Mutational analysis of a nanobody designed against a cation-transporting ATPase

The target is a cation-transporting ATPase from Pseudonocardiaceae, represented by a sequence that may be a single domain of the protein: MSTASYTVTGMTCQHCVASVTEEIGEIAGVTDVAVDLPTGAVTVTSDDEISPDAVRDAVHEAGYQLV

The site spans a helical surface and an adjacent strand, and it mixes acidic side chains with small nonpolar and polar ones. The binder is a nanobody (VHH) with the starting sequence: EVQLVESGGGVVQPGGSLRLSCAASGFLIRHHRQYWYRQAAGIERELIASISSRGRRRYVDSVKGRFTISRDNSENTMYLQMNSLRAEDTGLYYCARKKFEYDGGIVTLSRGGYYWGQGTLVTVSS

In silico complex, binder last:
């Protein structure tokens, strides 16, 4: 079990956070995603370590930017 | 509040085509990844296709090249175009969206939690 933290910019509403949460949840091995809207902090829980590039791609697919 | 209603199922011969619809209410489909699942008798539901909030499509190998997922954001409706249907495609087809929770400023995604429609039956028989 692995846990990693990221910061996402551009999220201004709950729909924005839902999109990011869903797309990161599609990455193989991810078991949970938690997003804090005020800060943009994203915590990803997974079976194994996840590529930062995979997280960046998921955030871009949702329409936002990884810091 | 969140509702998904599938339609367009029917009886078709092998090699035939059907287009399924999933009308959504209580949310805007442009903000979420949408899924199609199917369930044959005596089998667990299986994911067959999904479309991201930005329109990226994914398919399982068994339907690639035959099925196309799409959506119309202005009608808040998702579609599944099914071509070259086979007997093994027979089953109850569901559209779905993942659930998430908002708790104290934090949004979490619960694995395995979905909003489901009632399903639309597709029968492929010769």
């Amino acid at each position: 079990m692995s846990t990693a933290s990221y910061t996402v910019t551009g999220m201004t509403c709950q729909h924005c956070v839902a999109s990011v949460t869903e797309e990161i949840g599609e990455i193989a091995g991810v078991t949970d995603v938690a997003v804090d809207l005020p800060t943009g902090a994203v915590t990803v829980t997974s079976d194994d370590e996840i590529s930062p590039d995979a997280v960046r791609d998921a955030v871009h697919e949702a329409g936002y930017q990884l810091v | 509040e969140v509702q998904l209603v599938e339609s367009g199922g029917g009886v078709v011969q092998p090699g035939g085509s059907l287009r399924l619809s999933c009308a959504a209410s209580g949310f805007l489909i442009r903000h979420h990844r949408q899924y199609w699942y199917r369930q044959a008798a005596g089998i667990e539901r299986e994911l067959i296709a999904s479309i991201s909030s930005r329109g990226r499509r994914r398919y399982v190998d068994s339907v690639k090249g035959r099925f196309t997922i799409s959506r119309d954001n202005s009608e808040n409706t998702m579609y599944l175009q099914m071509n070259s249907l086979r007997a093994e495609d027979t089953g109850l087809y569901y559209c779905a969206r993942k659930k998430f929770e908002y708790d104290g400023g934090i949004v979490t995604l619960s694995r395995g939690g979905y909003y489901w429609g009632q399903g639309t039956l597709v029968t492929v028989s010769s």

Residues are numbered sequentially along each chain, without an antibody numbering scheme. At the start, the binder's first complementarity-determining region (CDR1) lies along the target helix bearing Glu22, Glu23 and Glu26. CDR2 meets the region of target Glu61, and CDR3 forms backbone hydrogen bonds along the target from Val33 to Leu37.

All structures here are models, and every statement about binding is a prediction drawn from scoring them, with nothing measured. Each trial mutates the best design so far, called the parent, and is compared with it. Mutations always refer to the binder.

1. Gly113Leu, in CDR3, gives a far better predicted binder and is carried forward. Neither residue holds a steady contact with the target, so direct interactions do not explain the gain. Nearby, binder Leu109 now packs against target Glu22, while binder Ser110 hydrogen-bonds to target Asp32 and binder Arg111 pairs its backbone with that of target Thr31. Some contacts lapse, including the salt bridge from binder Lys98 to target Glu26. Replacing a flexible glycine may favor a loop conformation that follows the target strand further.

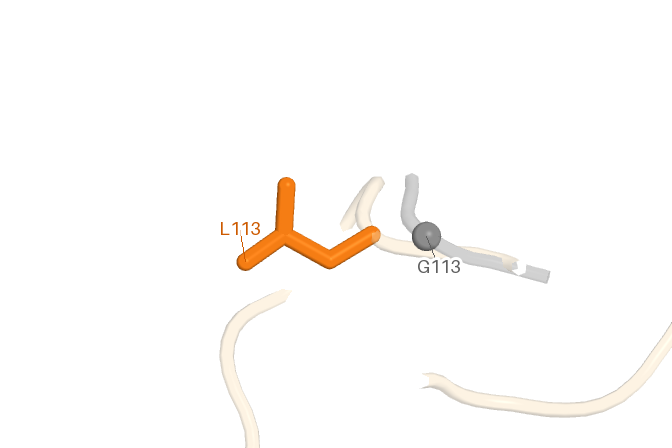
Gly113Leu is shown with the old residue in gray and the new in orange; target residues, blue in other close-ups, are too distant to be drawn. Only one of the repeated predictions is pictured each time, with dashes for its possible hydrogen bonds; the discussion ignores those that don't recur across predictions.

2. Arg54Trp, in CDR2, leaves predicted binding about the same, and the parent is retained. Arginine hydrogen-bonds to the backbone of target Glu61 and rests against Ala62 and Gly63. Tryptophan lies against Glu61 and Ala62 without that bond, so its broad ring may roughly compensate for the lost polar contact.

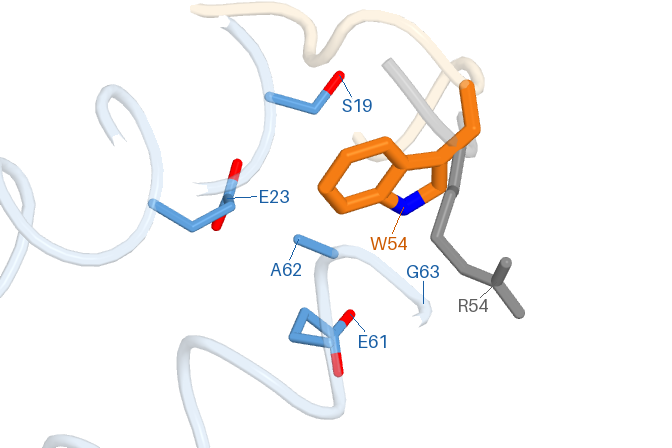
Arg54Trp is shown with target Ser19, Glu23, Glu61, Ala62 and Gly63.

3. The predicted effect of Ile106Thr, in CDR3, is neutral, so isoleucine stays. Isoleucine packs against target Asp36, whereas the smaller threonine only grazes Val35 and Asp36. This packing appears to contribute little, and both residues are beta-branched, a shape that suits an extended backbone.

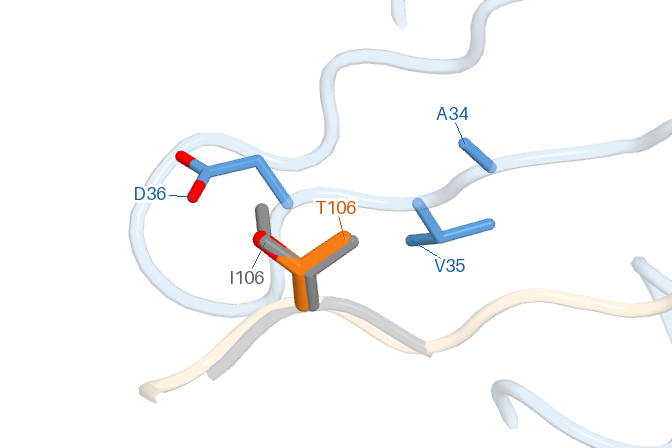
Ile106Thr is shown beside target Ala34, Val35 and Asp36.

4. With Tyr35Phe in CDR1 and Arg56Thr in CDR2, the design is expected to be a weaker binder and is set aside. Phe35 still touches target Glu26 but lacks the hydroxyl that hydrogen-bonds to it. Thr56 stays against target Glu61, with a hydrogen bond replacing the salt bridge. The bridge from binder Lys98 to target Glu26 returns, apparently without making up the difference. Each mutation reduces polar pairing with a carboxylate, and either could be responsible.

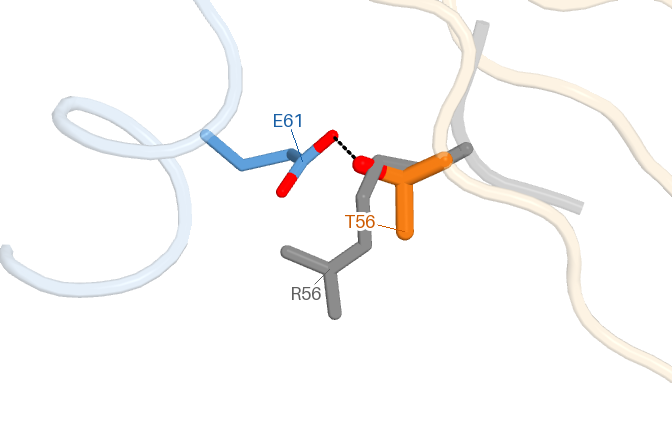
Arg56Thr is shown with target Glu61.

5. Lys98Arg, in CDR3, is superior by the score and enters the parent. Lysine makes only marginal contact with target Glu26, while arginine forms a salt bridge with it and hydrogen-bonds to the backbone of target Gly25. Since the charge is unchanged, the advantage probably comes from the reach and hydrogen-bonding capacity of the guanidinium group.

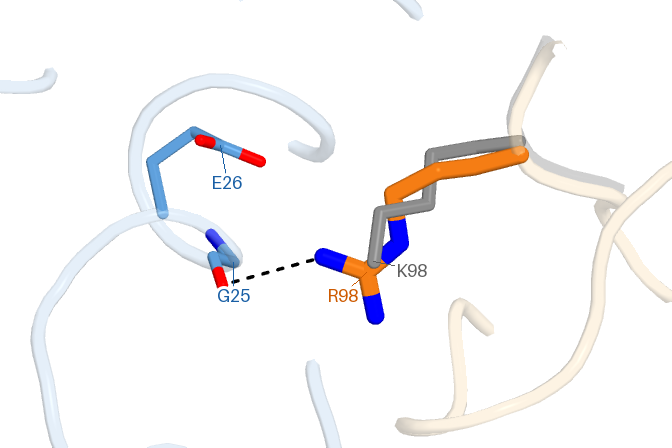
Lys98Arg is shown with target Gly25 and Glu26.

6. Ser110Lys, in CDR3, is about level with the parent by the score and is not kept. Serine's hydrogen bond to target Asp32 becomes a salt bridge. The cost of desolvating and ordering a long lysine may cancel the added attraction.

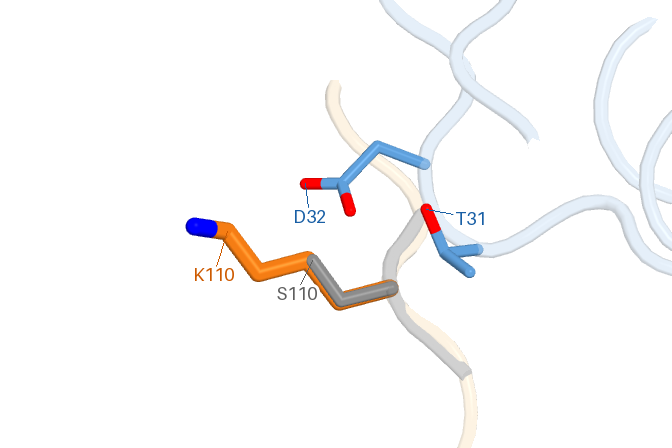
Ser110Lys is shown beside target Thr31 and Asp32.

7. Arg98Tyr and Gly105Arg, both in CDR3, together have a positive predicted effect, and both are carried forward. Tyr98 gives up arginine's bonds to target Gly25 and Glu26 and only brushes Glu22 and Gly25. Arg105 preserves the backbone hydrogen bond with target Leu37, adds packing against Asp36 and Pro38, and forms a salt bridge with Asp36. Elsewhere, binder Arg33 gains a bridge to target Glu26, and binder Ser52 loses its bond to target Glu61. The new charge pair at Asp36 is a plausible source of the gain, although neither mutation is isolated.

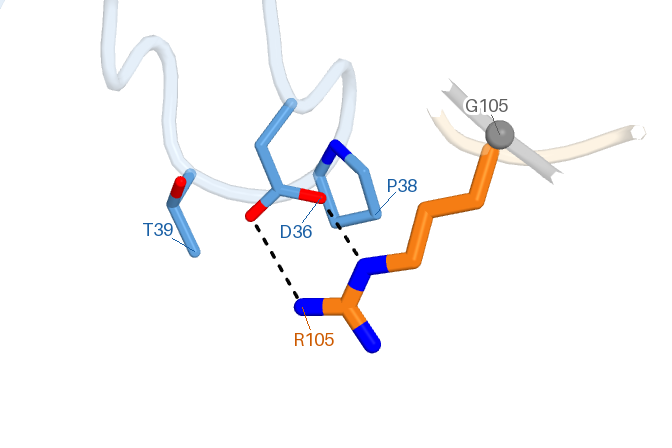
Gly105Arg is shown with target Asp36, Pro38 and Thr39.

8. Combining Ser52Asn in CDR2 with Phe100Leu in CDR3 yields a better predicted binder, which becomes the parent. Serine scarcely reaches target Glu23 and Glu61, whereas the longer asparagine hydrogen-bonds to each and packs against Glu23. Leu100 covers target Ala18 and Glu22, as phenylalanine does. Binder Tyr98 and Leu109 gain packing on the same helix, while binder Tyr102 and Val107 lose theirs on target Leu37. The benefit could reflect the amide's bonds, an easier fit for leucine, or both.

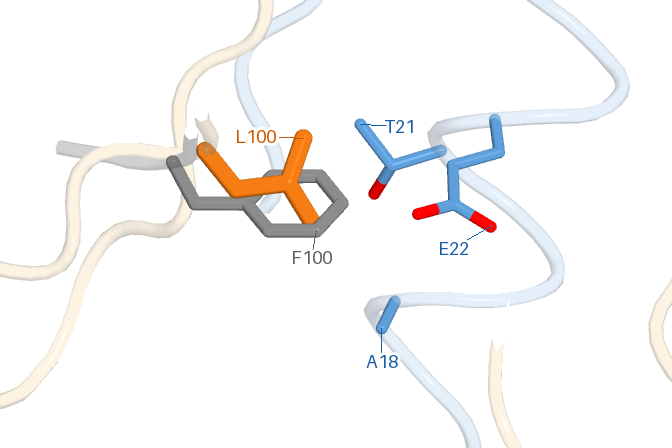
Phe100Leu is shown with target Ala18, Thr21 and Glu22.

9. The CDR2 pair Ser53Tyr and Arg54Met is inferior by the score, and the parent stands. Tyr53 trades serine's hydrogen bond to target Ser19 for packing on Ser19 and Ala62 and a bond to the Ala62 backbone. Met54 loses arginine's hold on target Glu61, Ala62 and Gly63, keeping only a faint contact with Glu61. The backbone bond from binder His31 to target Ser19 also disappears. The bulky tyrosine may unsettle the region around Ser19, but its effect cannot be separated from that of methionine.

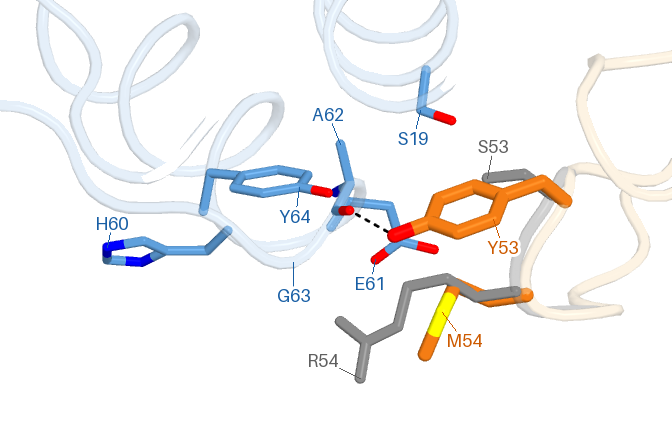
Ser53Tyr and Arg54Met are shown with target Ser19 and the segment from His60 to Tyr64.

10. Ser110Lys, made in the current parent, again has a neutral predicted effect, and serine remains. As in trial 6, a salt bridge to target Asp32 replaces a hydrogen bond. Agreement across the two backgrounds suggests that a positive charge adds little here.

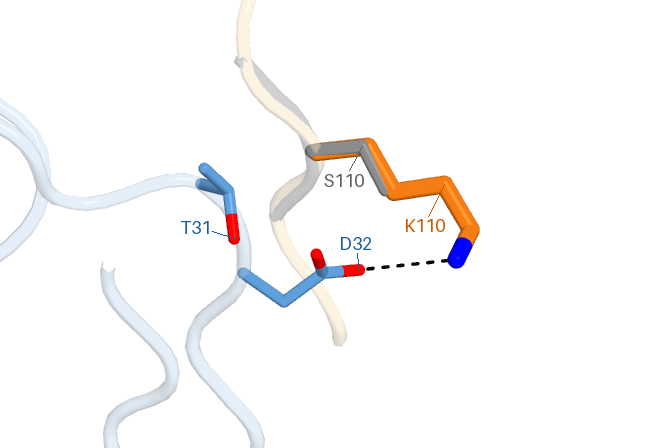
Ser110Lys is shown with target Thr31 and Asp32.

11. Asn52Arg in CDR2, with the reversion Leu100Phe in CDR3, makes a poorer predicted binder, and neither is kept. Arg52 forms salt bridges with target Glu23 and Glu61, and Phe100 retains the packing on target Ala18 and Glu22. Packing on target Leu37 returns, but binder His31 and Ser53 lose their bonds to target Ser19, and binder Arg54 no longer rests on target Ala62. Arginine may be too long to fit without displacing its neighbors, though the reversion could also account for the decline.

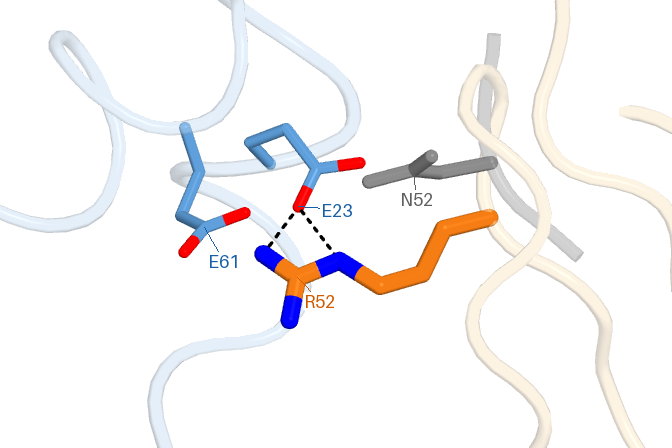
Asn52Arg is shown with target Glu23 and Glu61.

12. For Leu100Tyr alone, the predicted effect is negative, so leucine is retained. Tyrosine keeps the packing on target Ala18 and Glu22 and adds hydrogen bonds to Thr21, Glu22 and the Ala18 backbone. Binder Leu109, however, loses its contact with target Gly25. The added bonds may not repay the cost of accommodating a larger ring and desolvating its hydroxyl against the helix.

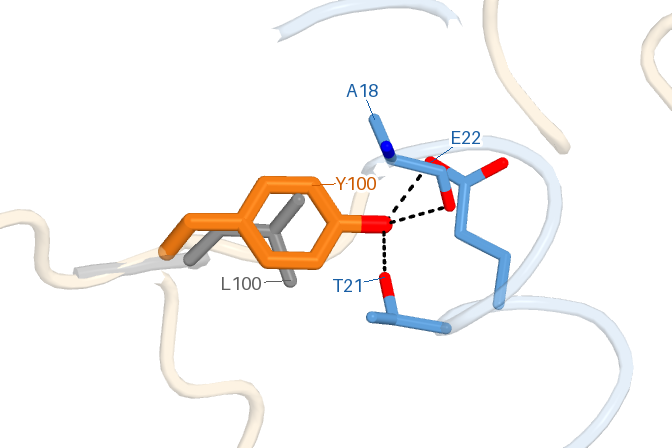
Leu100Tyr is shown with target Ala18, Thr21 and Glu22.

13. A variant carrying Tyr102Ser and Arg111Ser, both in CDR3, is expected to be a weaker binder and is dropped. Ser102 replaces aromatic packing on target Gln14 with a hydrogen bond. Ser111 keeps the backbone pairing and packing with target Thr31 but loses arginine's salt bridge to Asp47. New contacts, including those from binder Tyr98 to target Glu26, seem not to compensate. The missing ring, the missing charge or both may matter.

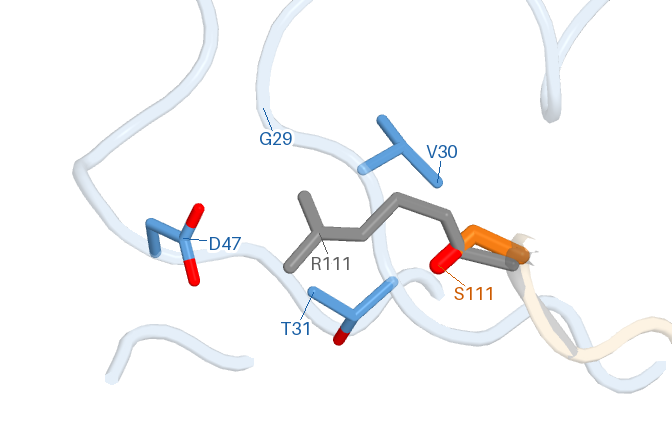
Arg111Ser is shown with target Gly29, Val30, Thr31 and Asp47.

14. Val107Trp and Ser110Asn, in CDR3, give a comparable predicted binder, leaving the parent in place. Trp107 preserves valine's packing on target Val17 and its backbone bond with Val35, and it also reaches Gln14. Asn110 loses the hydrogen bond to target Asp32. Other contacts lapse too, among them the backbone bond between binder Arg105 and target Leu37, so gains and losses may balance.

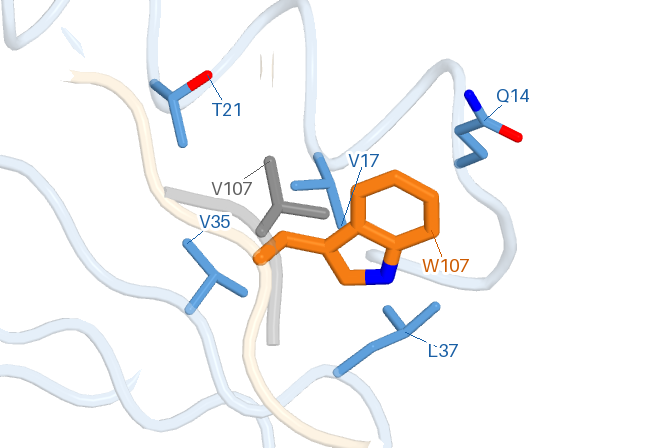
Val107Trp is shown with target Gln14, Val17, Thr21, Val35 and Leu37.

15. Tyr98Arg with Ser110Arg, both in CDR3, is roughly equivalent to the parent by the score and is not adopted. In this parent, Tyr98 lies against target Glu22 and hydrogen-bonds to the Gly25 backbone. Arg98 keeps the latter bond and exchanges the packing for a salt bridge to target Glu26, while Arg110 turns the bond with target Asp32 into a bridge. If arginine at 110 is as neutral as lysine, tyrosine and arginine serve about equally at 98, which points indirectly to Arg105 in trial 7.

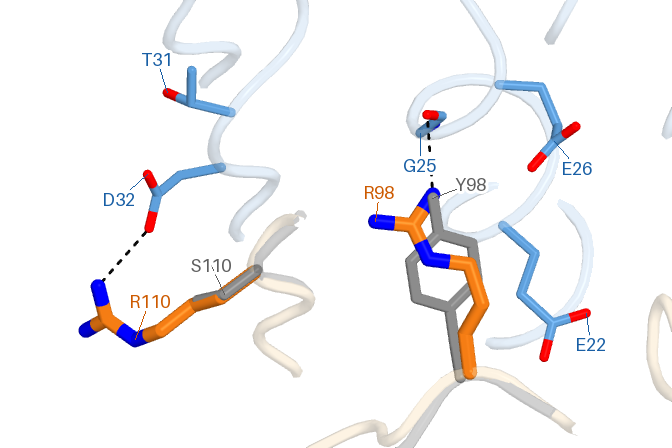
Tyr98Arg and Ser110Arg are shown with target Glu22, Gly25, Glu26, Thr31 and Asp32.

16. Arg33Tyr in CDR1 and Ile106Thr in CDR3 have a negative predicted effect, and the parent is unchanged. Tyr33 keeps the backbone bond to target Glu22, packs along the helix and hydrogen-bonds to Glu23, but the salt bridges to Glu23 and Glu26 are gone. Thr106 retains packing on target Ala34 while losing Val35 and Asp36. Binder His31 and Ser53 also lose their bonds to target Ser19. Because Ile106Thr alone is neutral in an earlier parent, removing the charge at 33 is the likelier cause.

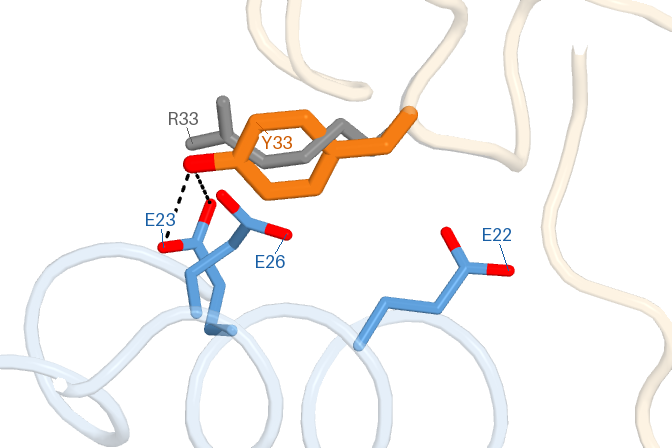
Arg33Tyr is shown with target Glu22, Glu23 and Glu26.

17. Pairing Arg33Tyr with Arg111Phe in CDR3 produces a far poorer predicted binder, which is set aside. Tyr33 again forfeits the bridges to target Glu23 and Glu26. Phe111 maintains the contacts with target Thr31 but cannot pair with the charge of Asp47. The decline is larger than in trial 16 and, together with trial 13, suggests that the charge of Arg111 matters, although that position is never mutated alone.

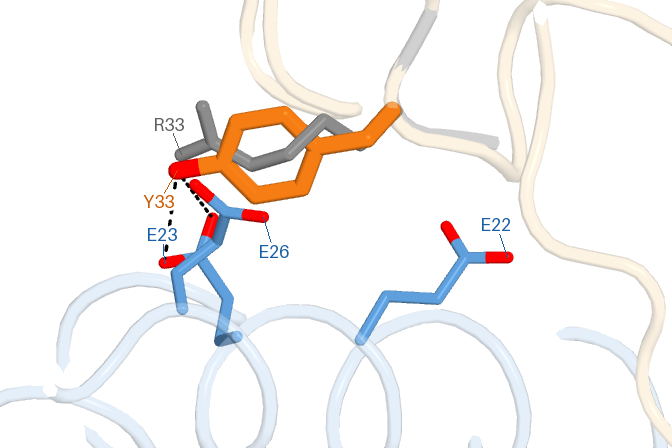
Arg33Tyr is shown beside target Glu22, Glu23 and Glu26.

The best design overall is the parent established in trial 8, which is expected to be a far stronger binder than the start. It carries Ser52Asn, Lys98Tyr, Phe100Leu, Gly105Arg and Gly113Leu, and its sequence is: EVQLVESGGGVVQPGGSLRLSCAASGFLIRHHRQYWYRQAAGIERELIASINSRGRRRYVDSVKGRFTISRDNSENTMYLQMNSLRAEDTGLYYCARYKLEYDGRIVTLSRGLYYWGQGTLVTVSS

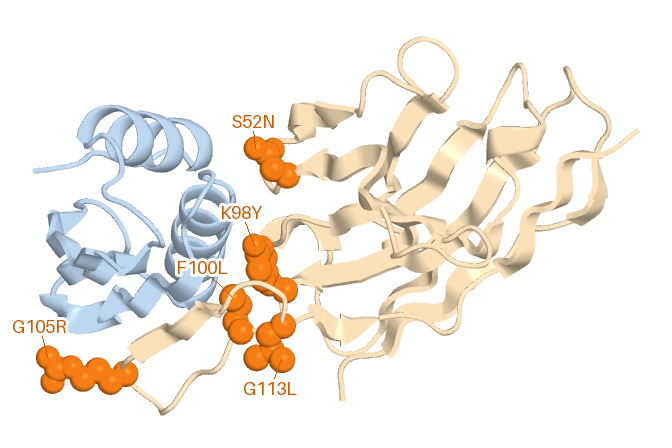
The final complex is shown with the target in pale blue, the binder in pale orange and the side chains that differ from the start as orange spheres.

Against this target, the predictions favor well-placed positive charges facing the acidic surface. Binder Arg33 pairs with target Glu23 and Glu26, and arginines at binder positions 56, 105 and 111 pair with target Glu61, Asp36 and Asp47, respectively, although the evidence for each comes from combined mutations. Neutral hydrogen-bonding side chains complete the favored pattern, with tyrosine at binder position 35, asparagine at 52 and serine at 53. At 98, arginine is preferred to lysine, and tyrosine appears to serve as well as arginine.

The predictions also favor a CDR3 whose backbone pairs along the target strand through positions 105, 107, 109 and 111, with leucine at 100 against the helix and leucine in place of glycine at 113, outside the contact surface. Positions 54, 106 and 110 tolerate some substitutions without predicted gain. The models argue against tyrosine at 100 and against removing the charges at 33 and 111, and more tentatively against bulky residues at 52 and 53. An added salt bridge or hydrogen bond does not by itself improve predicted binding, particularly when neighboring contacts are lost with it.